The target is an EfeO-type cupredoxin-like domain-containing protein from Gammaproteobacteria. Its site spans strands bearing several charged side chains and loops bearing prolines and phenylalanines.

Target sequence: MKKTSIISLFISLIFSPSVWAERAEYVVELKDHLFFPSVIKIPPNKKVKLVIYNRDSTPEEFDSFDLNREKVIFPHKRAVIFIGPLPEGKYNFFGEFNPNSAKGTIIVTPLPERKKAINATVQNIIGGA

Starting design, a 63-residue helical minibinder: MDFLERLRRRMRRGDGRDEDKAYLKRLLRRLYRQAEQNGANEAEYRFFMRALEIKNEFADDDQ

Modelled complex:
């Protein structure tokens, strides 16, 4: 009678913050005409942000036939390139001015999205030190 | 009239834009190589940077 355990009747109001989830960001350094990392793994069917910092004093251009993207990266500046959504596969990119050294690959593969994005960001930050 | 400005105006109109982009890509590649090998004076550097800005204005930048 006296036990008013109404608490168990709480319908959990589902606040789904997934609508507010920030787009996964992948950081790449361009230095000495090399992309680091040169291989970037992203999840399929998701639009992601690629941020490339040009640490060289010369301009470069991110260029990709596979991604149908081109973007100039001015000396000591960064460029943002949106990629996807894409099916599984390998998508090559290169530096227009130094195509024999500035090369890279986007590998679209099913991996835990949150874990992959975190790992890529940490690796890029540590690699810049 | 300035060559680069005439090119930019043609590209803005859209007539033959793909051909103009391909031309700019080849020109910039040559100029970059020449500057890398021989250096570039201030006028050559400014011309290169202007051409690069024009090419970037018409870059594929789908969001």
């Amino acid at each position: 009678m006296k036990k008013t355990s109404i608490i168990s009747l709480f319908i959990s109001l589902i606040f789904s913050p997934s609508v507010w989830a920030e787009r996964a960001e992948y950081v790449v350094e361009l230095k000495d005409h090399l992309f680091f990392p040169s291989v970037i793994k992203i999840p399929p069917n998701k639009k992601v942000k690629l941020v490339i910092y040009n640490r060289d004093s010369t301009p470069e251009e991110f260029d990709s036939f596979d991604l149908n993207r081109e973007k100039v990266i001015f000396p000591h500046k960064r460029a943002v390139i949106f990629i996807g959504p894409l099916p599984e596969g390998k998508y090559n990119f290169f530096g227009e001015f130094n195509p024999n050294s500035a090369k890279g690959t986007i590998i679209v593969t099913p991996l835990p999205e949150r874990k992959k994005a975190i790992n890529a960001t940490v690796q890029n930050i540590i690699g810049g030190a | 009239m300035d060559f680069l400005e005439r090119l930019r105006r043609r590209m803005r109109r859209g007539d033959g834009r793909d051909e103009d982009k391909a031309y700019l890509k080849r020109l910039l590649r040559r100029l970059y190589r020449q500057a890398e090998q021989n250096g570039a004076n201030e006028a050559e550097y400014r011309f290169f940077m202007r051409a690069l800005e024009i090419k970037n204005e018409f870059a594929d930048d789908d969001q």

All structures and outcomes here are computed predictions, not experimental measurements. Each variant is built on the current lead, the best design so far, and compared with it.

## Variant 1: positions 32 and 61

The binder takes glutamine in place of Tyr32 and arginine in place of Asp61. Tyr32, on helix 2, rests against target Thr58, Pro59 and Phe97 and hydrogen-bonds to Asn98; Asp61, in the tail, pairs with target Lys71. All told, this variant is predicted to bind far more weakly. No reliable pose emerges, but losing the ring and facing a lysine with positive charge could both hurt.

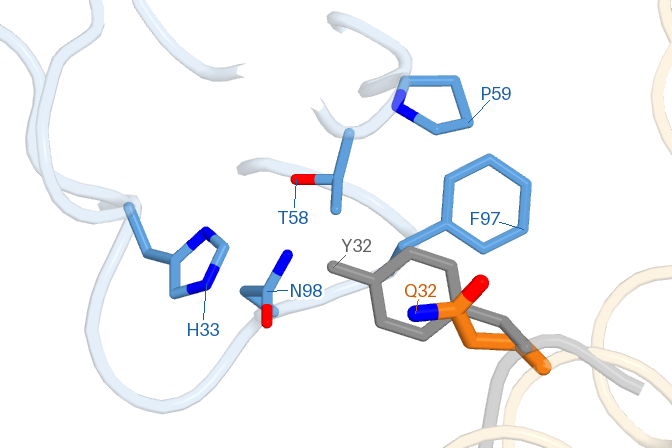
Glutamine (orange) in place of Tyr32 (gray), with target residues including Pro59, Phe97 and Asn98 in blue. In every panel, a dashed line is a polar contact in that particular model; the discussion ignores those that don't recur across predictions.

## Variant 2: positions 55 and 59

Phenylalanine goes in place of Lys55, which forms salt bridges from helix 3 to target Glu61 and Glu70, and valine in place of Ala59, which touches that same Glu70. The predicted effect is strongly unfavorable for binding. The binder's placement is uncertain; plausibly, the two glutamates miss their positive partner.

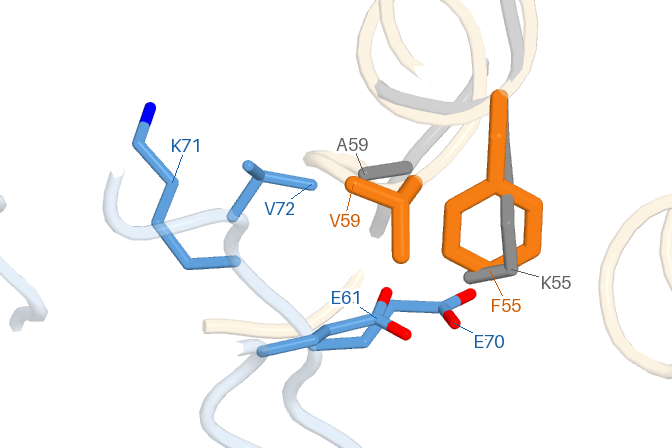
Phenylalanine and valine in place of Lys55 and Ala59, overlaid on the earlier pose near target Glu61 and Glu70.

## Variant 3: positions 55 and 56

Tyrosine in place of the salt-bridging Lys55 accompanies valine in place of Asn56, which touches target Val72 and hydrogen-bonds to its backbone. These swaps are expected to make the design bind far worse. There is no dependable pose, though tyrosine lacks lysine's charge and valine's side chain cannot hydrogen-bond.

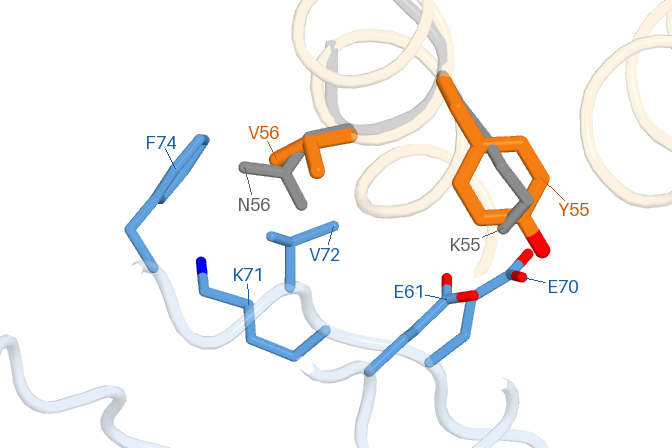
Tyrosine and valine in place of Lys55 and Asn56, overlaid on the earlier pose near target Glu61, Glu70 and Val72.

## Variant 4: positions 49 and 56

Helix 3 receives valine in place of Met49, which grazes target Pro75, and tyrosine in place of Asn56, the partner of target Val72. Overall, modelled binding is weaker. The new contacts are unresolved, but a bulky ring may fit poorly where a small amide meets the target's backbone.

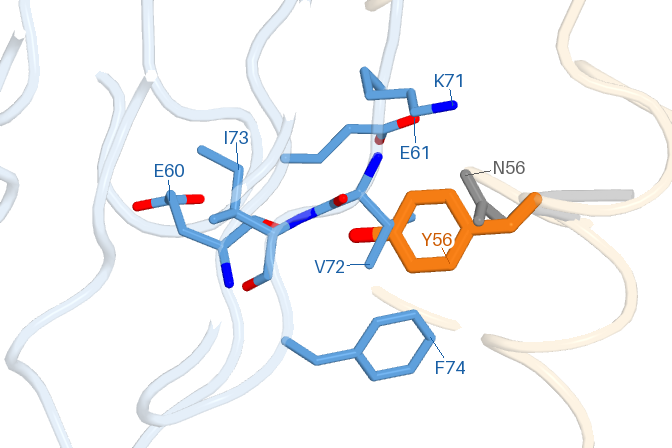
Tyrosine in place of Asn56, overlaid on the earlier pose near target Lys71, Val72 and Phe74.

## Variant 5: positions 34 and 55

Lysine stands in place of Gln34, which has no lasting target contact, and phenylalanine in place of Lys55, the partner of target Glu61 and Glu70. The computed effect on binding is very unfavorable. No pose can be trusted; a lysine added away from the interface apparently cannot replace one within it.

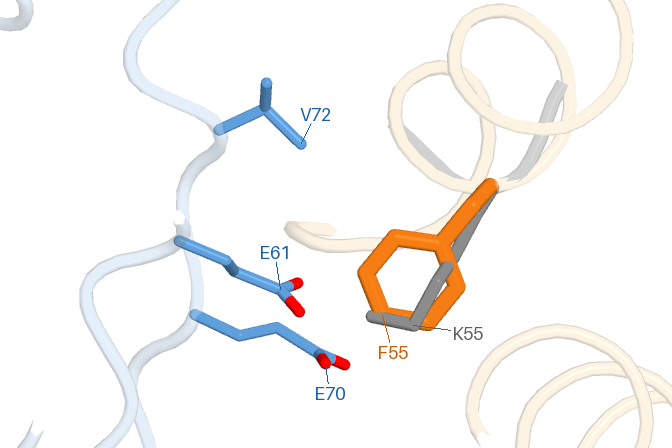
Phenylalanine in place of Lys55, with target Glu61, Glu70 and Val72.

## Variant 6: positions 28 and 45

The swaps are phenylalanine in place of Leu28, which leans on target Phe97 from helix 2, and tryptophan in place of Tyr45, a helix 3 residue without consistent target contact. Together they make the design bind better in the prediction, and it becomes the current lead.

Phe28 still meets Phe97, while Trp45 reaches target Thr58 and Pro59. Elsewhere, binder Lys25 takes over from Lys21 in pairing with target Glu70, and Met49 settles against target Pro75. Binder Arg29 gains a hydrogen bond to the target backbone at Glu96, while Arg33 loses its bond to Phe97 and Ala59 loosens from Glu70. The larger indole may help by covering more of the target loop, although neither swap is tested alone.

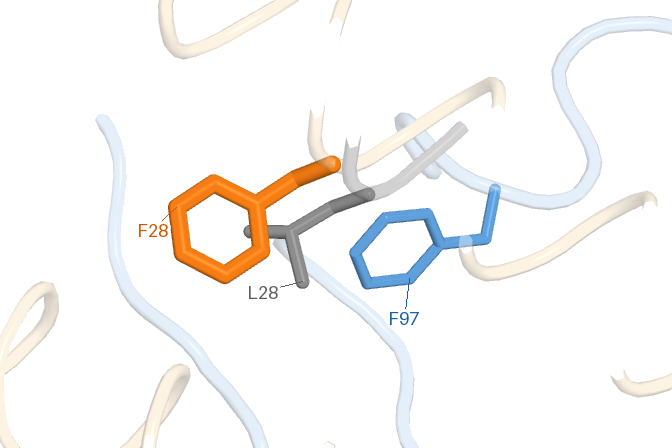
Phenylalanine in place of Leu28, beside target Phe97.

## Variant 7: positions 2 and 35

Glutamate goes in place of Asp2 and leucine in place of Ala35; neither original residue stays in touch with the target. All told, the variant is predicted to bind about the same, and the swaps are not kept. The new side chains also sit outside the interface, which probably explains it.

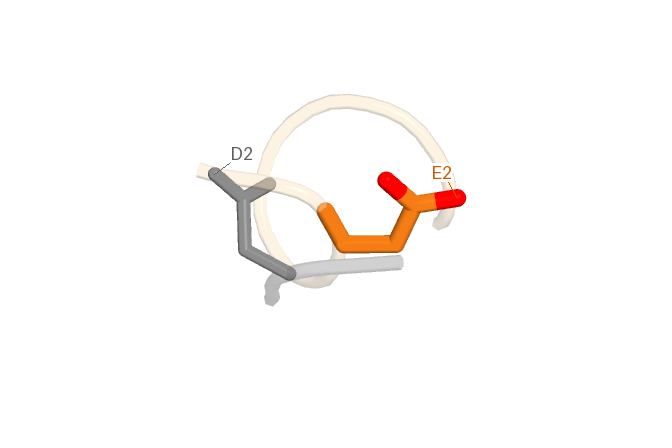
Glutamate in place of Asp2, with no target residue near enough to show.

## Variant 8: positions 55 and 62

Phenylalanine in place of the glutamate-paired Lys55 comes with alanine in place of Asp62, a tail residue paired with target Lys47. The expected effect is highly unfavorable for binding. The model settles on no clear pose, perhaps because both swaps remove salt bridges.

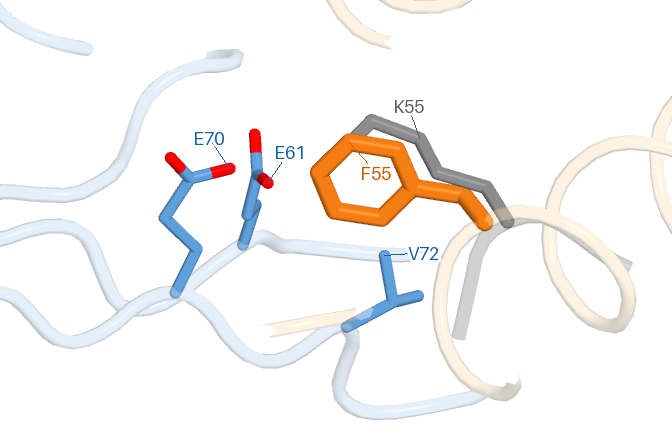
Phenylalanine in place of Lys55, near target Glu61, Glu70 and Val72.

## Variant 9: positions 28 and 52

Leucine returns in place of Phe28, against target Phe97, and glycine goes in place of Leu52, which contacts target Pro59, Val72, Phe74 and Phe97 from helix 3. The pair is predicted to make the design bind better, and both swaps enter the current lead.

Leu28 keeps the Phe97 contact, whereas Gly52 only brushes Val72 and Phe74. Binder Arg33 regains its hydrogen bond to the target backbone, and Arg29 loses its own. The contacts do not explain the gain, since trading a well-packed leucine for glycine usually costs both packing and helix stability.

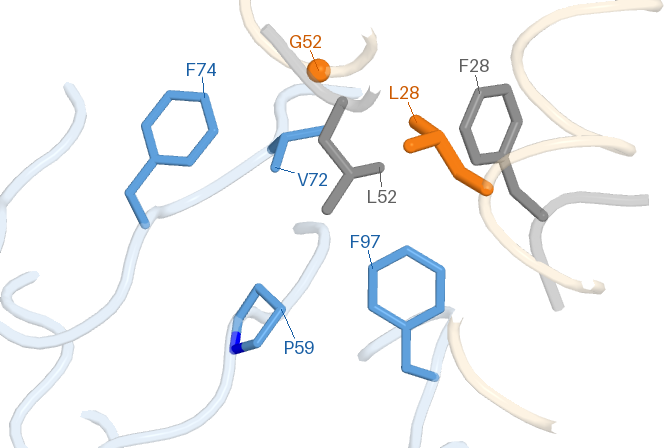
Glycine and leucine in place of Leu52 and Phe28, with target Pro59, Val72, Phe74 and Phe97.

## Variant 10: positions 55 and 59

This variant has phenylalanine in place of Lys55, which bridges target Glu61 and Glu70, and methionine in place of Ala59, now scarcely touching Glu70. In sum, it is computed to bind much more weakly.

Phe55 lies against target Glu61, Glu70 and Val72, and Met59 only skims Glu70. Binder Lys25 gains packing against target Glu96, but the tail loses its salt bridge to target Lys71 and its contact with Phe82. Covering two carboxylates with an uncharged ring is the likeliest cost.

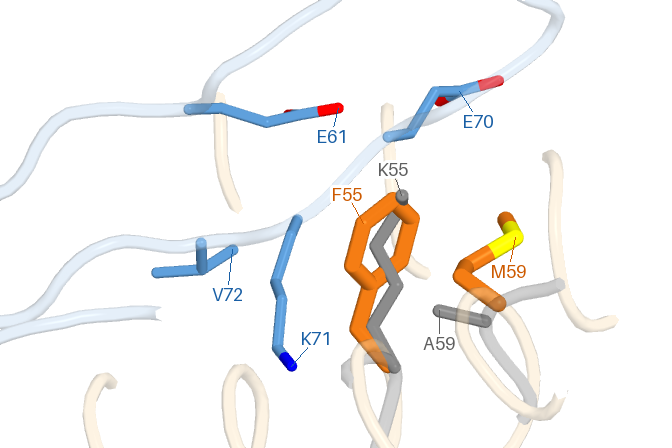
Phenylalanine and methionine in place of Lys55 and Ala59, with target Glu61, Glu70, Lys71 and Val72.

## Variant 11: positions 28 and 49

Phenylalanine goes in place of Leu28, beside target Phe97, and arginine in place of Met49, which rests on target Phe74 and Pro75. The modelled effect is strongly unfavorable for binding.

Phe28 touches target Val72 as well as Phe97, while Arg49 keeps only Phe74. Binder Tyr32 and Arg33 lose their hydrogen bonds, and Trp45 leaves target Pro59. A charge on this nonpolar patch is a reasonable suspect, since an earlier lead accommodates Phe28, but the two effects cannot be separated.

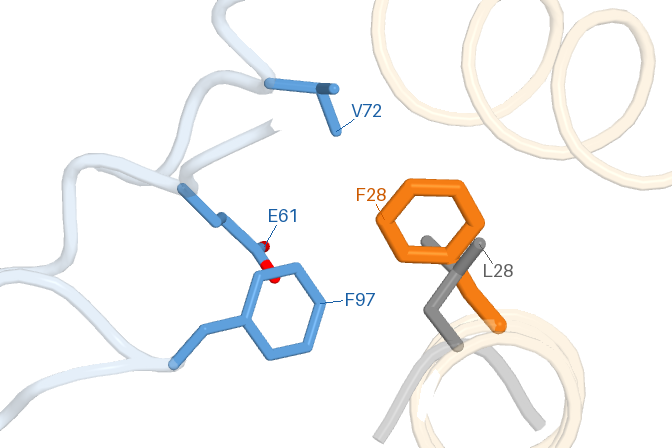
Phenylalanine in place of Leu28, with target Glu61, Val72 and Phe97.

## Variant 12: positions 1 and 55

Serine in place of Met1, which has no regular target contact, joins phenylalanine in place of the salt-bridging Lys55. The swaps are predicted to make the design bind far worse. No convincing pose results; with position 1 outside the interface, suspicion falls on the lost lysine.

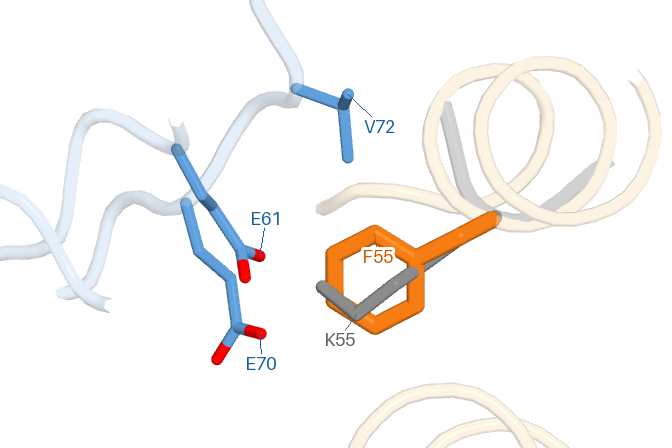
Phenylalanine in place of Lys55, overlaid on the earlier pose near target Glu61, Glu70 and Val72.

## Variant 13: positions 36 and 48

The binder takes arginine in place of Glu36, which grazes target Asn98, and proline in place of Phe48, which sits against target Pro59 and Phe97. Altogether, predicted binding is far weaker. The pose is undetermined, but proline removes an aromatic contact and, lacking a backbone amide hydrogen, may distort helix 3.

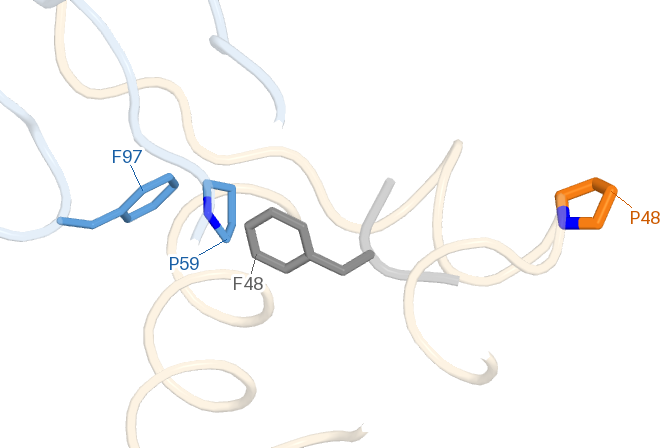
Proline in place of Phe48, overlaid on the earlier pose near target Pro59 and Phe97.

## Variant 14: positions 30 and 59

Glutamate goes in place of Arg30, a helix 2 residue with no sustained target contact, and methionine in place of Ala59, at the fringe of target Glu70. The predicted effect is favorable for binding, and this becomes the current lead.

Met59 now lies against Glu70, plausibly because its longer side chain spans the gap. Glu30 remains off the interface, though it could contribute through the binder's overall charge or helix stability.

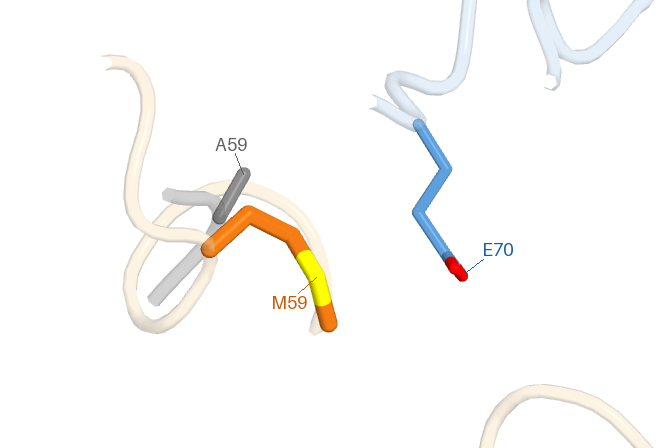
Methionine in place of Ala59, beside target Glu70.

## Variant 15: positions 21 and 55

Alanine stands in place of Lys21, which no longer holds a target contact, and phenylalanine in place of Lys55, still paired with target Glu61 and Glu70. The swaps are expected to make the design bind much worse. The complex cannot be modelled reliably, and the missing salt bridges are again the probable cause.

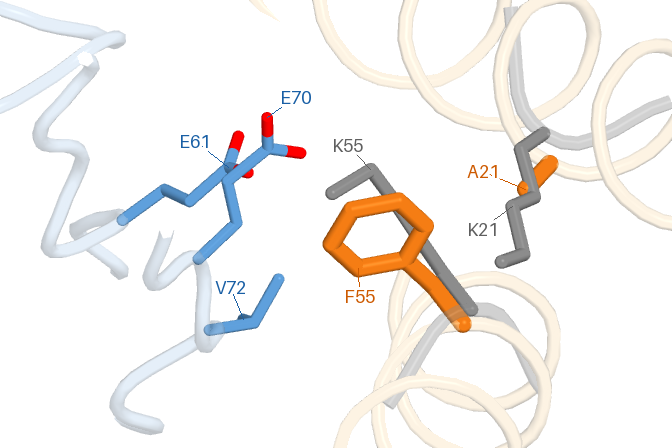
Alanine and phenylalanine in place of Lys21 and Lys55, with target Glu61, Glu70 and Val72.

## Variant 16: positions 36 and 55

Valine in place of Glu36, at the edge of target Asn98, accompanies phenylalanine in place of the glutamate-paired Lys55. All told, the variant is modelled to bind far more weakly.

Val36 makes no lasting contact, and Phe55 covers target Glu61, Glu70 and Val72. Target Arg69 gains a contact with binder Asp61 but loses its salt bridge with Asp62, and binder Met49 leaves target Pro59. Ring packing seems a poor substitute for charge pairing.

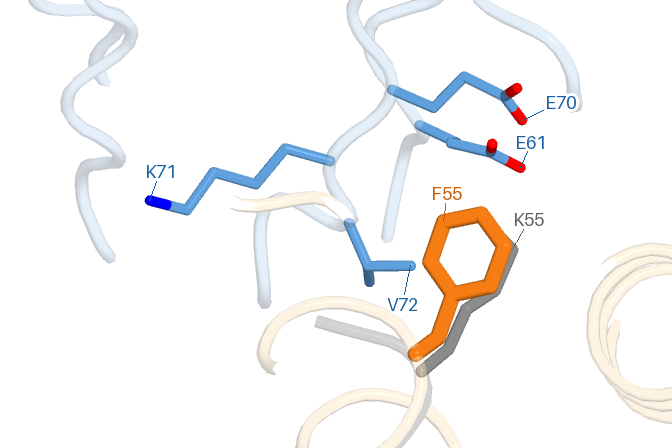
Phenylalanine in place of Lys55, with target Glu61, Glu70, Lys71 and Val72.

## Variant 17: positions 38 and 55

Glutamine goes in place of Asn38, outside the interface, and phenylalanine in place of Lys55, between the two target glutamates. The computed effect is very unfavorable for binding. Gln38 stays clear, Phe55 again meets target Glu61, Glu70 and Val72, and binder Met49 slips off target Pro59. So mild a companion swap points to position 55 as the cause.

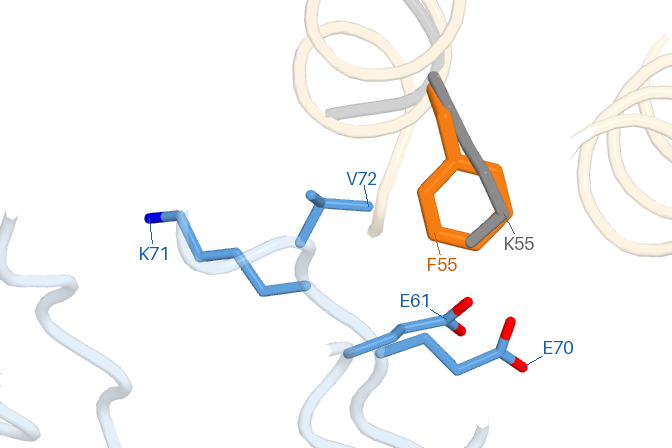
Phenylalanine in place of Lys55, near target Glu61, Glu70, Lys71 and Val72.

## The best design and what the target wants

Variant 14 is the best overall, with a confidently modelled interface and far better predicted binding than the start. It carries glutamate in place of Arg30, tryptophan in place of Tyr45, glycine in place of Leu52 and methionine in place of Ala59.

Final sequence: MDFLERLRRRMRRGDGRDEDKAYLKRLLRELYRQAEQNGANEAEWRFFMRAGEIKNEFMDDDQ

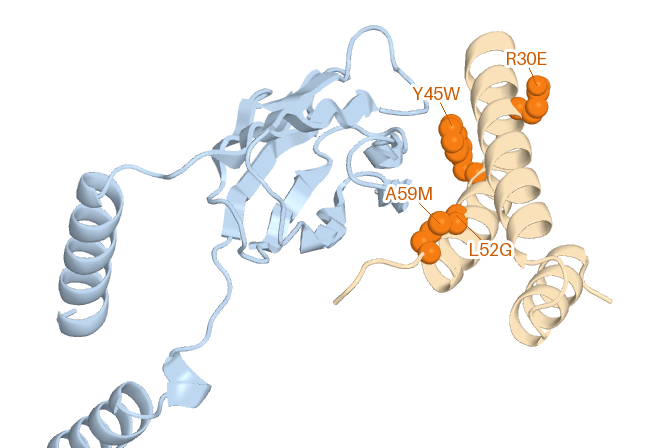
The final complex, with the target pale blue, the binder pale orange and side chains that differ from the start as orange spheres.

The predictions favor positive side chains facing the target's acids: binder Lys55 against Glu61 and Glu70, Lys25 against Asp63, Glu70 and Glu96, and Arg29 against Glu96. The case for Lys55 is strongest, since every variant with an aromatic ring there fares far worse, whatever its second swap.

On the target's nonpolar loop surface, the predictions favor hydrophobic and aromatic cover. Binder Leu28, Tyr32, Trp45 and Phe48 gather around target Pro59 and Phe97, and Met49 spans target Pro59, Phe74 and Pro75. More bulk is not always preferred, as the best design has glycine at position 52.

Toward the binder's tail, Asn56 hydrogen-bonds to the backbone of target Val72, Met59 rests on target Glu70, and Asp61 and Asp62 pair with target Lys71 and Arg69 respectively. On the more tentative evidence of paired swaps, the predictions argue against removing these acids or the Asn56 amide, losing the ring at position 32, putting a charge at 49, or placing proline at 48.